# Fitting a minibinder to an Enterobacterales adhesin

This site on an Enterobacterales adhesin sets a greasy, leucine-bearing loop among positively charged side chains. A binder has to cover the nonpolar surface while giving the nearby charges either a partner or access to water.

The target, possibly one domain of the full protein: MLAGIILPGKKVPNVSTGIISESVAFSTKQLDKKFKHAADFDVTTTRKNGDTIAEYQTAIKSHLDNKTTYEHGTYLLVPESKVFFNPQTNNVVVVDKSGNFVSGWKLDPQTKQYENFINNGTLR

The starting minibinder, 64 residues with two helices facing the site: QLNLENFDADEIEEKYSKRLNEADQEVEEEIERLEKQGKLSKEEIRAIYQKYYNELFEEIKKEQ

Backbone model:
Amino acid sequence: MLAGIILPGKKVPNVSTGIISESVAFSTKQLDKKFKHAADFDVTTTRKNGDTIAEYQTAIKSHLDNKTTYEHGTYLLVPESKVFFNPQTNNVVVVDKSGNFVSGWKLDPQTKQYENFINNGTLR
Amino acid sequence: QLNLENFDADEIEEKYSKRLNEADQEVEEEIERLEKQGKLSKEEIRAIYQKYYNELFEEIKKEQ
């Protein structure tokens, strides 16, 4: 009988495997506002409606739950935010200190901003 | 102070990109000066960036 018990005396947060998206609050207003970035997450339609906003939210959750995504740094324009970076796609997702989805986009590795982010965790 | 809900990061980037670039350059110069005394940690570098950005955000807020 070992189901549901990872390690005695420890609660192993599933932060590296998929629980991240369950701890993030998404608002329709913020998803709508940031839909301009949806193509970076393979949501290729430009039509914005309830269905495509839900598709965008699902794509963000998939990014957060991806095994290669990890927490790195902060977005300087949103103090105390957390950044979830995927080195395979170069996508980032930003979550504020209260756990709300802020934004996400694909970084350009040929920029100074990318270098600063990778080296220091200072996203701009 | 600039984690207020009404402070839109997209608007700041669009309107103030030149001042943000100047802040980045000031931080880089400060880091270079400090690192003559020994390499800074990632945490120290991030704190310097956030200090300059927080000061800039306060200036912008007062201009509103």

Nothing here is measured: both the structures and the effects on binding are computed predictions. Each variant is built on the best design so far, called the baseline.

## F57L

Binder Phe57, on the second helix, rests against target Leu77. Is there any binding benefit from F57L?

Yes, a predicted benefit. Leu57 keeps that contact and also reaches target Pro79, while binder Gln50 settles against target Leu76. A branched side chain may fit this loop better than a flat ring. F57L joins the baseline.

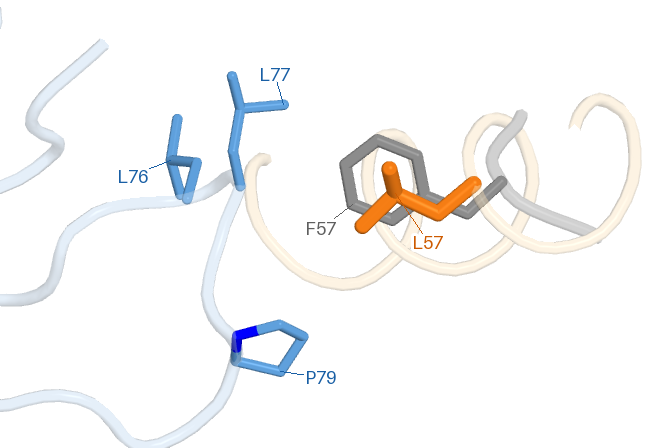
F57L, with the old side chain in gray, the new one in orange, and target Leu76, Leu77 and Pro79 in blue. Each close-up shows one of several predicted models, with close polar atoms joined by dashes; the text counts only contacts that most of the models share.

## A9P and Q50V

Binder Ala9, on the first helix, touches target Tyr75 and Leu77. Binder Gln50, on the second, lies against target Leu76 and hydrogen-bonds to its backbone. Do A9P and Q50V together compromise binding?

No, they are a predicted improvement. Pro9 adds target Val78 to alanine's contacts, whereas Val50 gives up the hydrogen bond and only grazes target Thr74 and Leu76. Proline suits the start of a helix and offers more nonpolar surface, but neither mutation is tested alone. Both are carried forward.

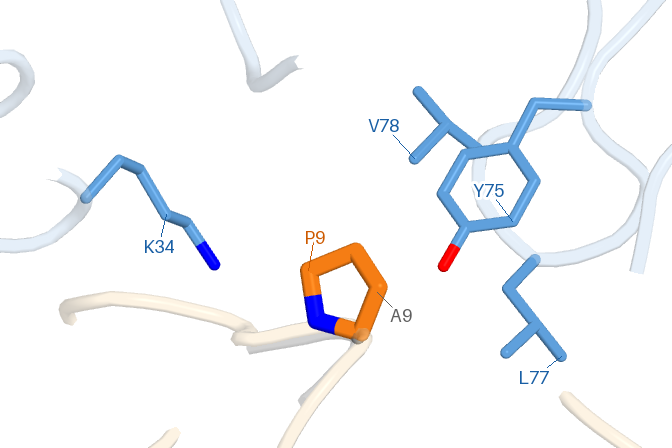
A9P beside target Lys34, Tyr75, Leu77 and Val78.

## F7D and Y49M

Binder Phe7, in a loop, brushes target Leu77, and Tyr49, on the second helix, covers target Leu76 and Thr122. Do F7D and Y49M leave affinity intact?

No, predicted affinity drops sharply. Asp7 finds no lasting partner, and Met49 touches target Asn116 and Thr122 but leaves Leu76. Binder Leu20, Tyr53 and Leu57 also lose contacts with the target loop, suggesting a general loosening that either mutation could cause.

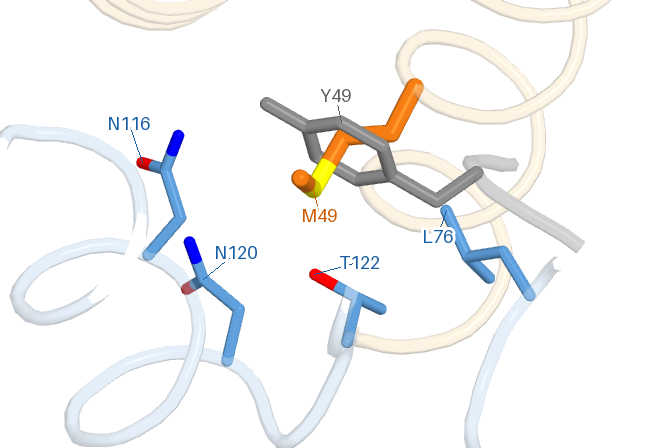
Y49M with target Leu76, Asn116, Asn120 and Thr122.

## Y53A

Binder Tyr53, on the second helix, spans target Leu76, Leu77 and Arg124. Is the binder weaker or stronger with Y53A?

Weaker, in the prediction. Of those partners, Ala53 retains only Leu76. A methyl group is probably too short to bridge the leucines and the arginine as the ring does.

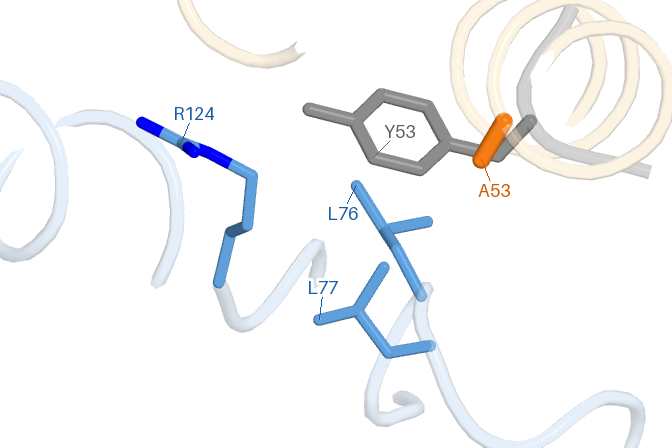
Y53A with target Leu76, Leu77 and Arg124.

## R46W and Y53R

On the second helix, binder Arg46 touches target Thr122 and hydrogen-bonds to the backbone of Asn120, while binder Tyr53 bridges the target's leucines and Arg124. Does binding gain anything from R46W with Y53R?

Nothing. The pair is a large predicted liability. Trp46 lies against target Thr74, Leu76 and Thr122 without the hydrogen bond. Arg53 keeps the leucines but loses target Arg124, perhaps through charge repulsion, though the two mutations' effects cannot be separated.

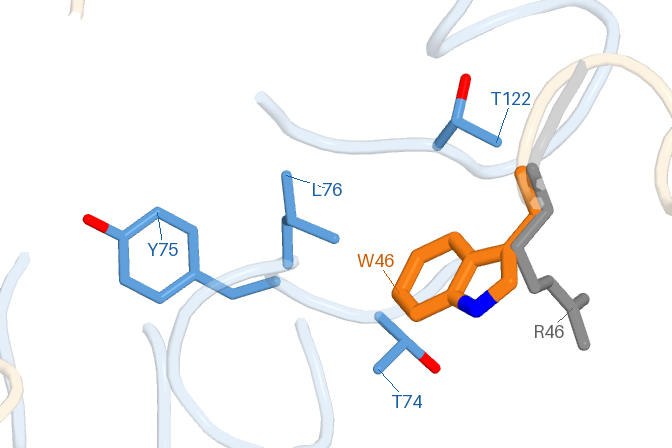
R46W near target Thr74, Tyr75, Leu76 and Thr122, with the old binder laid onto the new pose.

## D8H and D10N

Where the binder's first helix begins, Asp8 forms a salt bridge with target Lys34, and Asp10 with target Lys34 and Lys36. Do D8H and D10N compromise binding relative to the baseline?

Yes, modelled binding suffers badly. His8 leans on target Lys33 and Asn10 hydrogen-bonds to target His37, but the salt bridges are gone. This lysine-rich patch seems to need some negative charge opposite it.

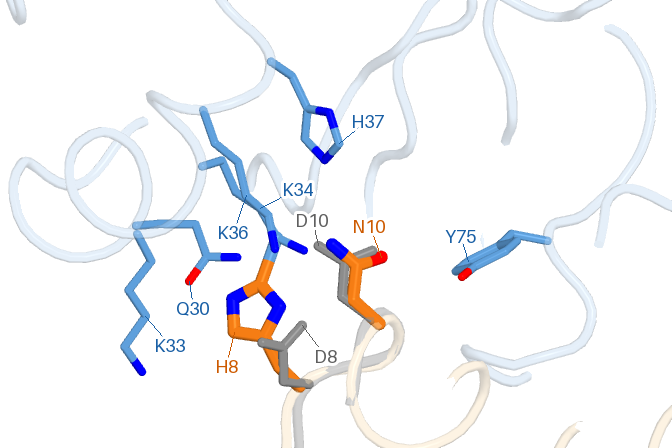
D8H and D10N with target Lys33, Lys34, Lys36 and His37.

## Y53L

Y53L puts a smaller hydrophobic group in place of the binder ring that contacts target Leu76, Leu77 and Arg124. Does affinity survive the swap?

No, computed affinity falls steeply. Leu53 holds target Leu76 and Arg124 but loses Leu77. The binder also shifts, breaking the links from its Asp8 to target Lys34 and from its Asn21 to target Arg124. Hydrophobicity alone apparently cannot replace tyrosine's shape.

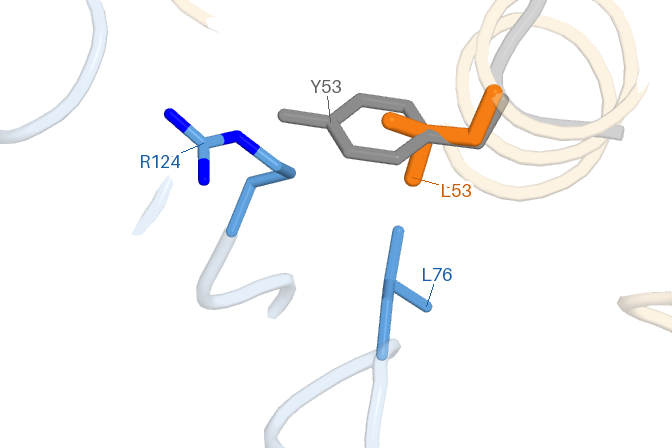
Y53L near target Leu76 and Arg124, with the old binder superimposed on the new pose.

## K42P

Binder Lys42, early in the second helix, only skims target Asn119 and Asn120. Weaker or stronger with K42P?

Neither, by the prediction. Pro42 makes the same faint contacts, and proline is probably tolerated because it sits near the helix's start. The baseline keeps Lys42.

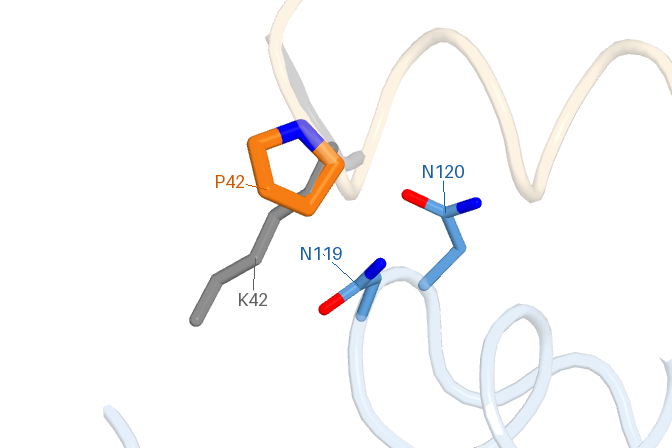
K42P beside target Asn119 and Asn120.

## L20W

Binder Leu20, on the first helix, nestles against target Leu77 and Arg124. Any binding benefit from L20W?

None. It is predicted to be a serious liability. Trp20 touches the same residues, so the contacts alone don't explain the loss. The bulky ring may simply fit this space poorly.

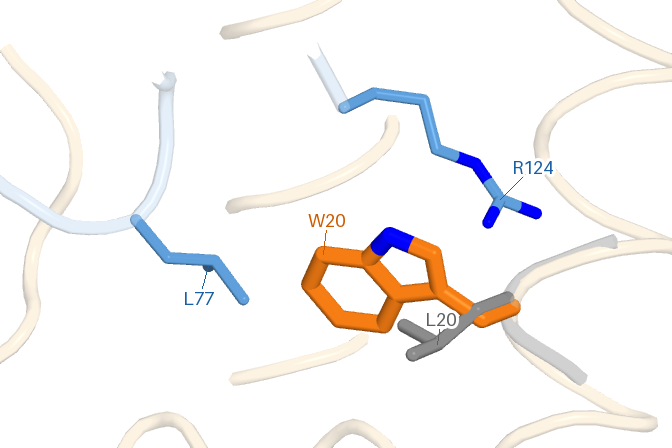
L20W near target Leu77 and Arg124, with the old binder laid onto the new pose.

## D10Q

Binder Asp10 pairs with target Lys34 and Lys36. Does neutralizing it with D10Q compromise binding?

No, predicted binding matches the baseline, which stays unchanged. Gln10 hydrogen-bonds to target Lys36, and binder Leu4 picks up target Val102. Unlike the D8H and D10N variant, this one retains Asp8, which may supply enough charge.

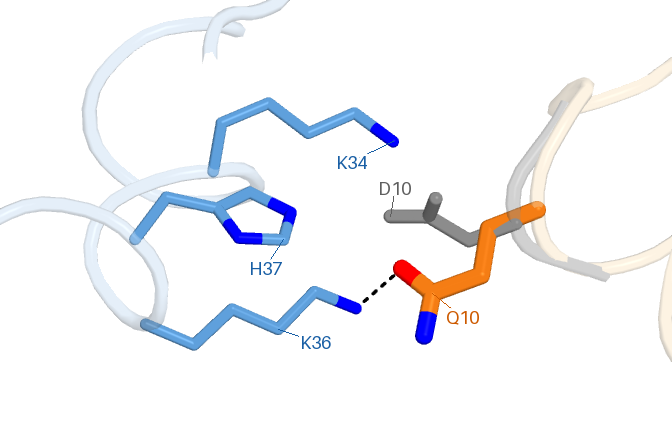
D10Q with target Lys34, Lys36 and His37.

## L20E

L20E places an acid where binder Leu20 meets target Leu77 and Arg124. Does it leave affinity intact?

No, expected affinity is far lower. Glu20 keeps both contacts and even forms a salt bridge with target Arg124, but binder Tyr53 loses touch with that arginine. The new ion pair may not repay the cost of partly burying a charge beside a leucine.

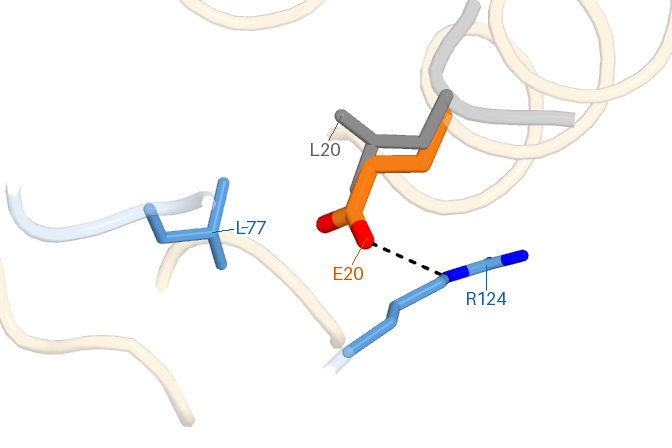
L20E with target Leu77 and Arg124.

## K42R

Binder Lys42 makes only glancing contact with target Asn119 and Asn120. Is binding weaker or stronger with K42R?

Neither, as modelled. Arg42 hydrogen-bonds to the backbone of target Asn119 and rests on Asn120. Such contacts at the rim probably add little because water competes for them. The mutation is not kept.

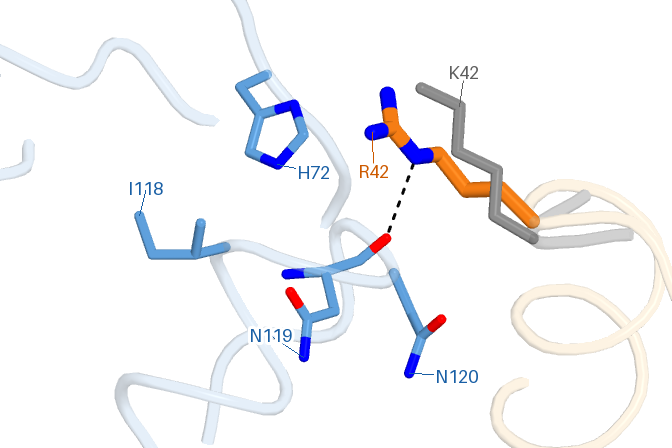
K42R with target His72, Ile118, Asn119 and Asn120.

## F7K and L57D

Binder Phe7 lightly touches target Leu77, and binder Leu57 sits against target Leu77 and Pro79. Is there any benefit from F7K with L57D?

None, and the predicted cost is large. Neither new residue holds a stable contact, the binder shifts, and its Leu20 leaves target Leu77 and Arg124. Charged groups likely suit this nonpolar loop poorly, though each mutation's share is unknown.

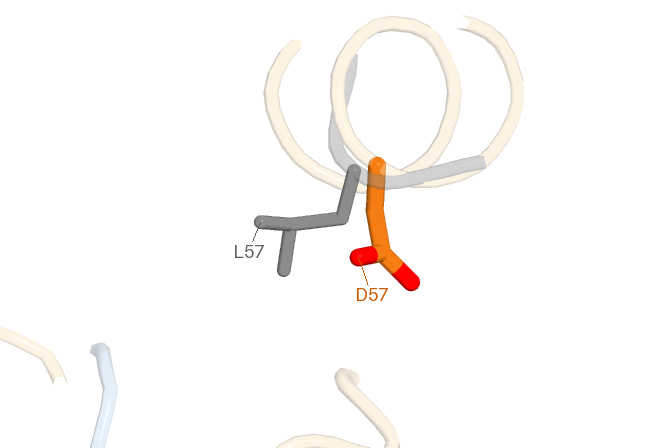
L57D, with the old binder laid onto the new pose and no target residue close enough to draw.

## K42P and Y49W

Binder Lys42 grazes target Asn119 and Asn120, while binder Tyr49 lies over target Leu76 and Thr122. Do K42P and Y49W compromise binding?

No, the variant is predicted to bind about as well as the baseline. Both positions keep their partners, and binder Glu13 gains contact with target Leu77. Since K42P alone is also neutral, position 49 seems to accept another large aromatic ring. Neither mutation is carried forward.

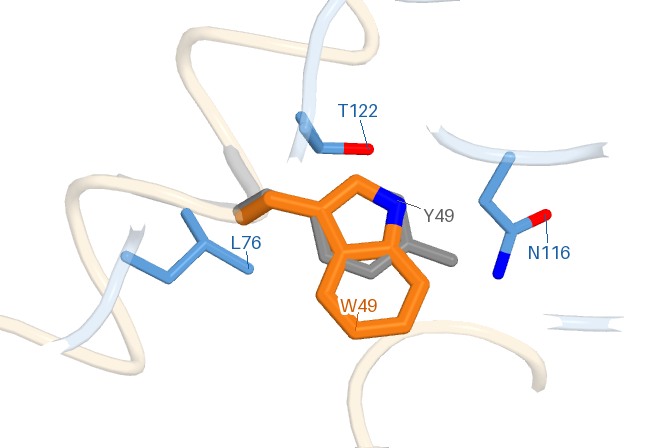
Y49W with target Leu76, Asn116 and Thr122.

## E13Q and E22A

On the binder's first helix, Glu13 forms a salt bridge with target Arg124, while Glu22 has no consistent partner on the target. Do E13Q and E22A leave affinity intact?

Yes, computed affinity holds, and the baseline stands. Gln13 hydrogen-bonds to target Arg124 and lies against it and Leu77, which may make up for the salt bridge. Ala22 remains unengaged.

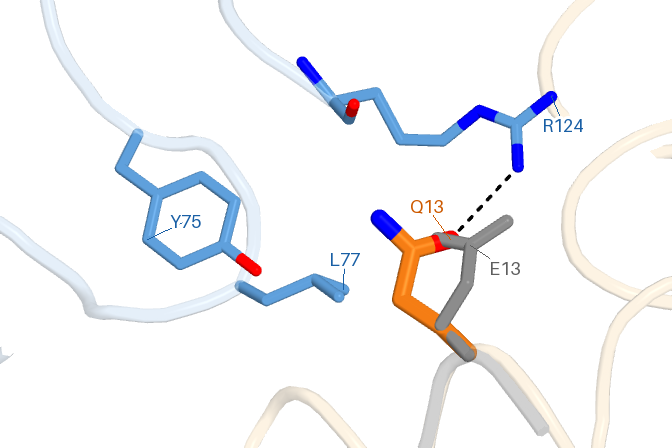
E13Q with target Tyr75, Leu77 and Arg124.

## E13D

E13D shortens the binder acid at position 13, which pairs with target Arg124. Weaker or stronger?

Neither, according to the prediction. Asp13 preserves the salt bridge and touches target Leu77, so exact length seems unimportant here. Glu13 stays in the baseline.

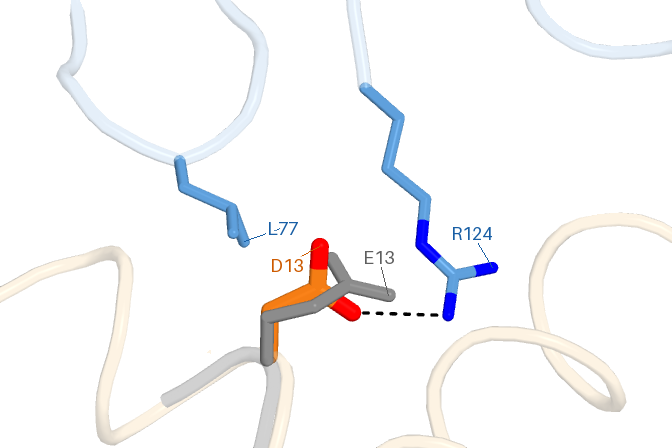
E13D with target Leu77 and Arg124.

## Y53V

Binder Tyr53 reaches across target Leu76, Leu77 and Arg124. Does Y53V bring any binding benefit?

None. It is a major predicted liability. Val53 contacts only target Leu76 and, like alanine, probably lacks the reach. Valine's weak preference for helices may add to the cost.

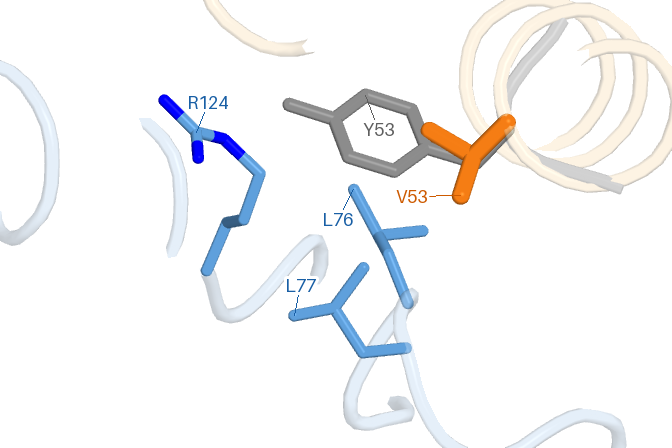
Y53V with target Leu76, Leu77 and Arg124.

## The resulting design

The best design combines A9P, Q50V and F57L, and is predicted to bind far better than the start, with a confidently modelled interface.

Its sequence: QLNLENFDPDEIEEKYSKRLNEADQEVEEEIERLEKQGKLSKEEIRAIYVKYYNELLEEIKKEQ

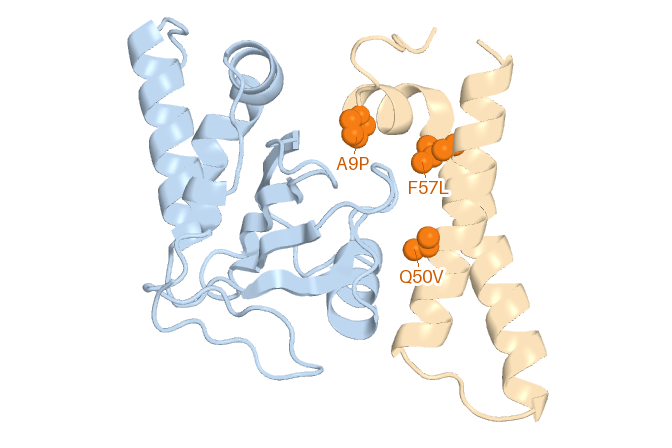
The final complex, with the target in pale blue, the binder in pale orange, and the side chains from A9P, Q50V and F57L as orange spheres.

## What this target wants

The predictions favor a well-fitted nonpolar cover over the target loop from Tyr75 to Pro79. Binder Tyr53 and Leu20 are central, each touching both target Leu77 and Arg124, and every variant that replaces either fares worse. Around them, the binder does well with leucine at 57, a large aromatic at 49, and proline at 9 together with valine at 50.

Polar partners complete the interface. Binder Asp8 and Asp10 face target Lys34 and Lys36, and glutamine serves at 10 while Asp8 remains. Binder Glu13, Asn21 and Asp24 surround target Arg124, with aspartate or glutamine also acceptable at 13. Binder Glu28 pairs with target Lys112, and binder Arg46 bonds to the backbone of target Asn120, while position 42 is permissive.

The predictions argue against shrinking binder Tyr53, adding bulk or negative charge at 20, putting charges at 7 and 57 together, or removing both acids opposite the target's lysine patch.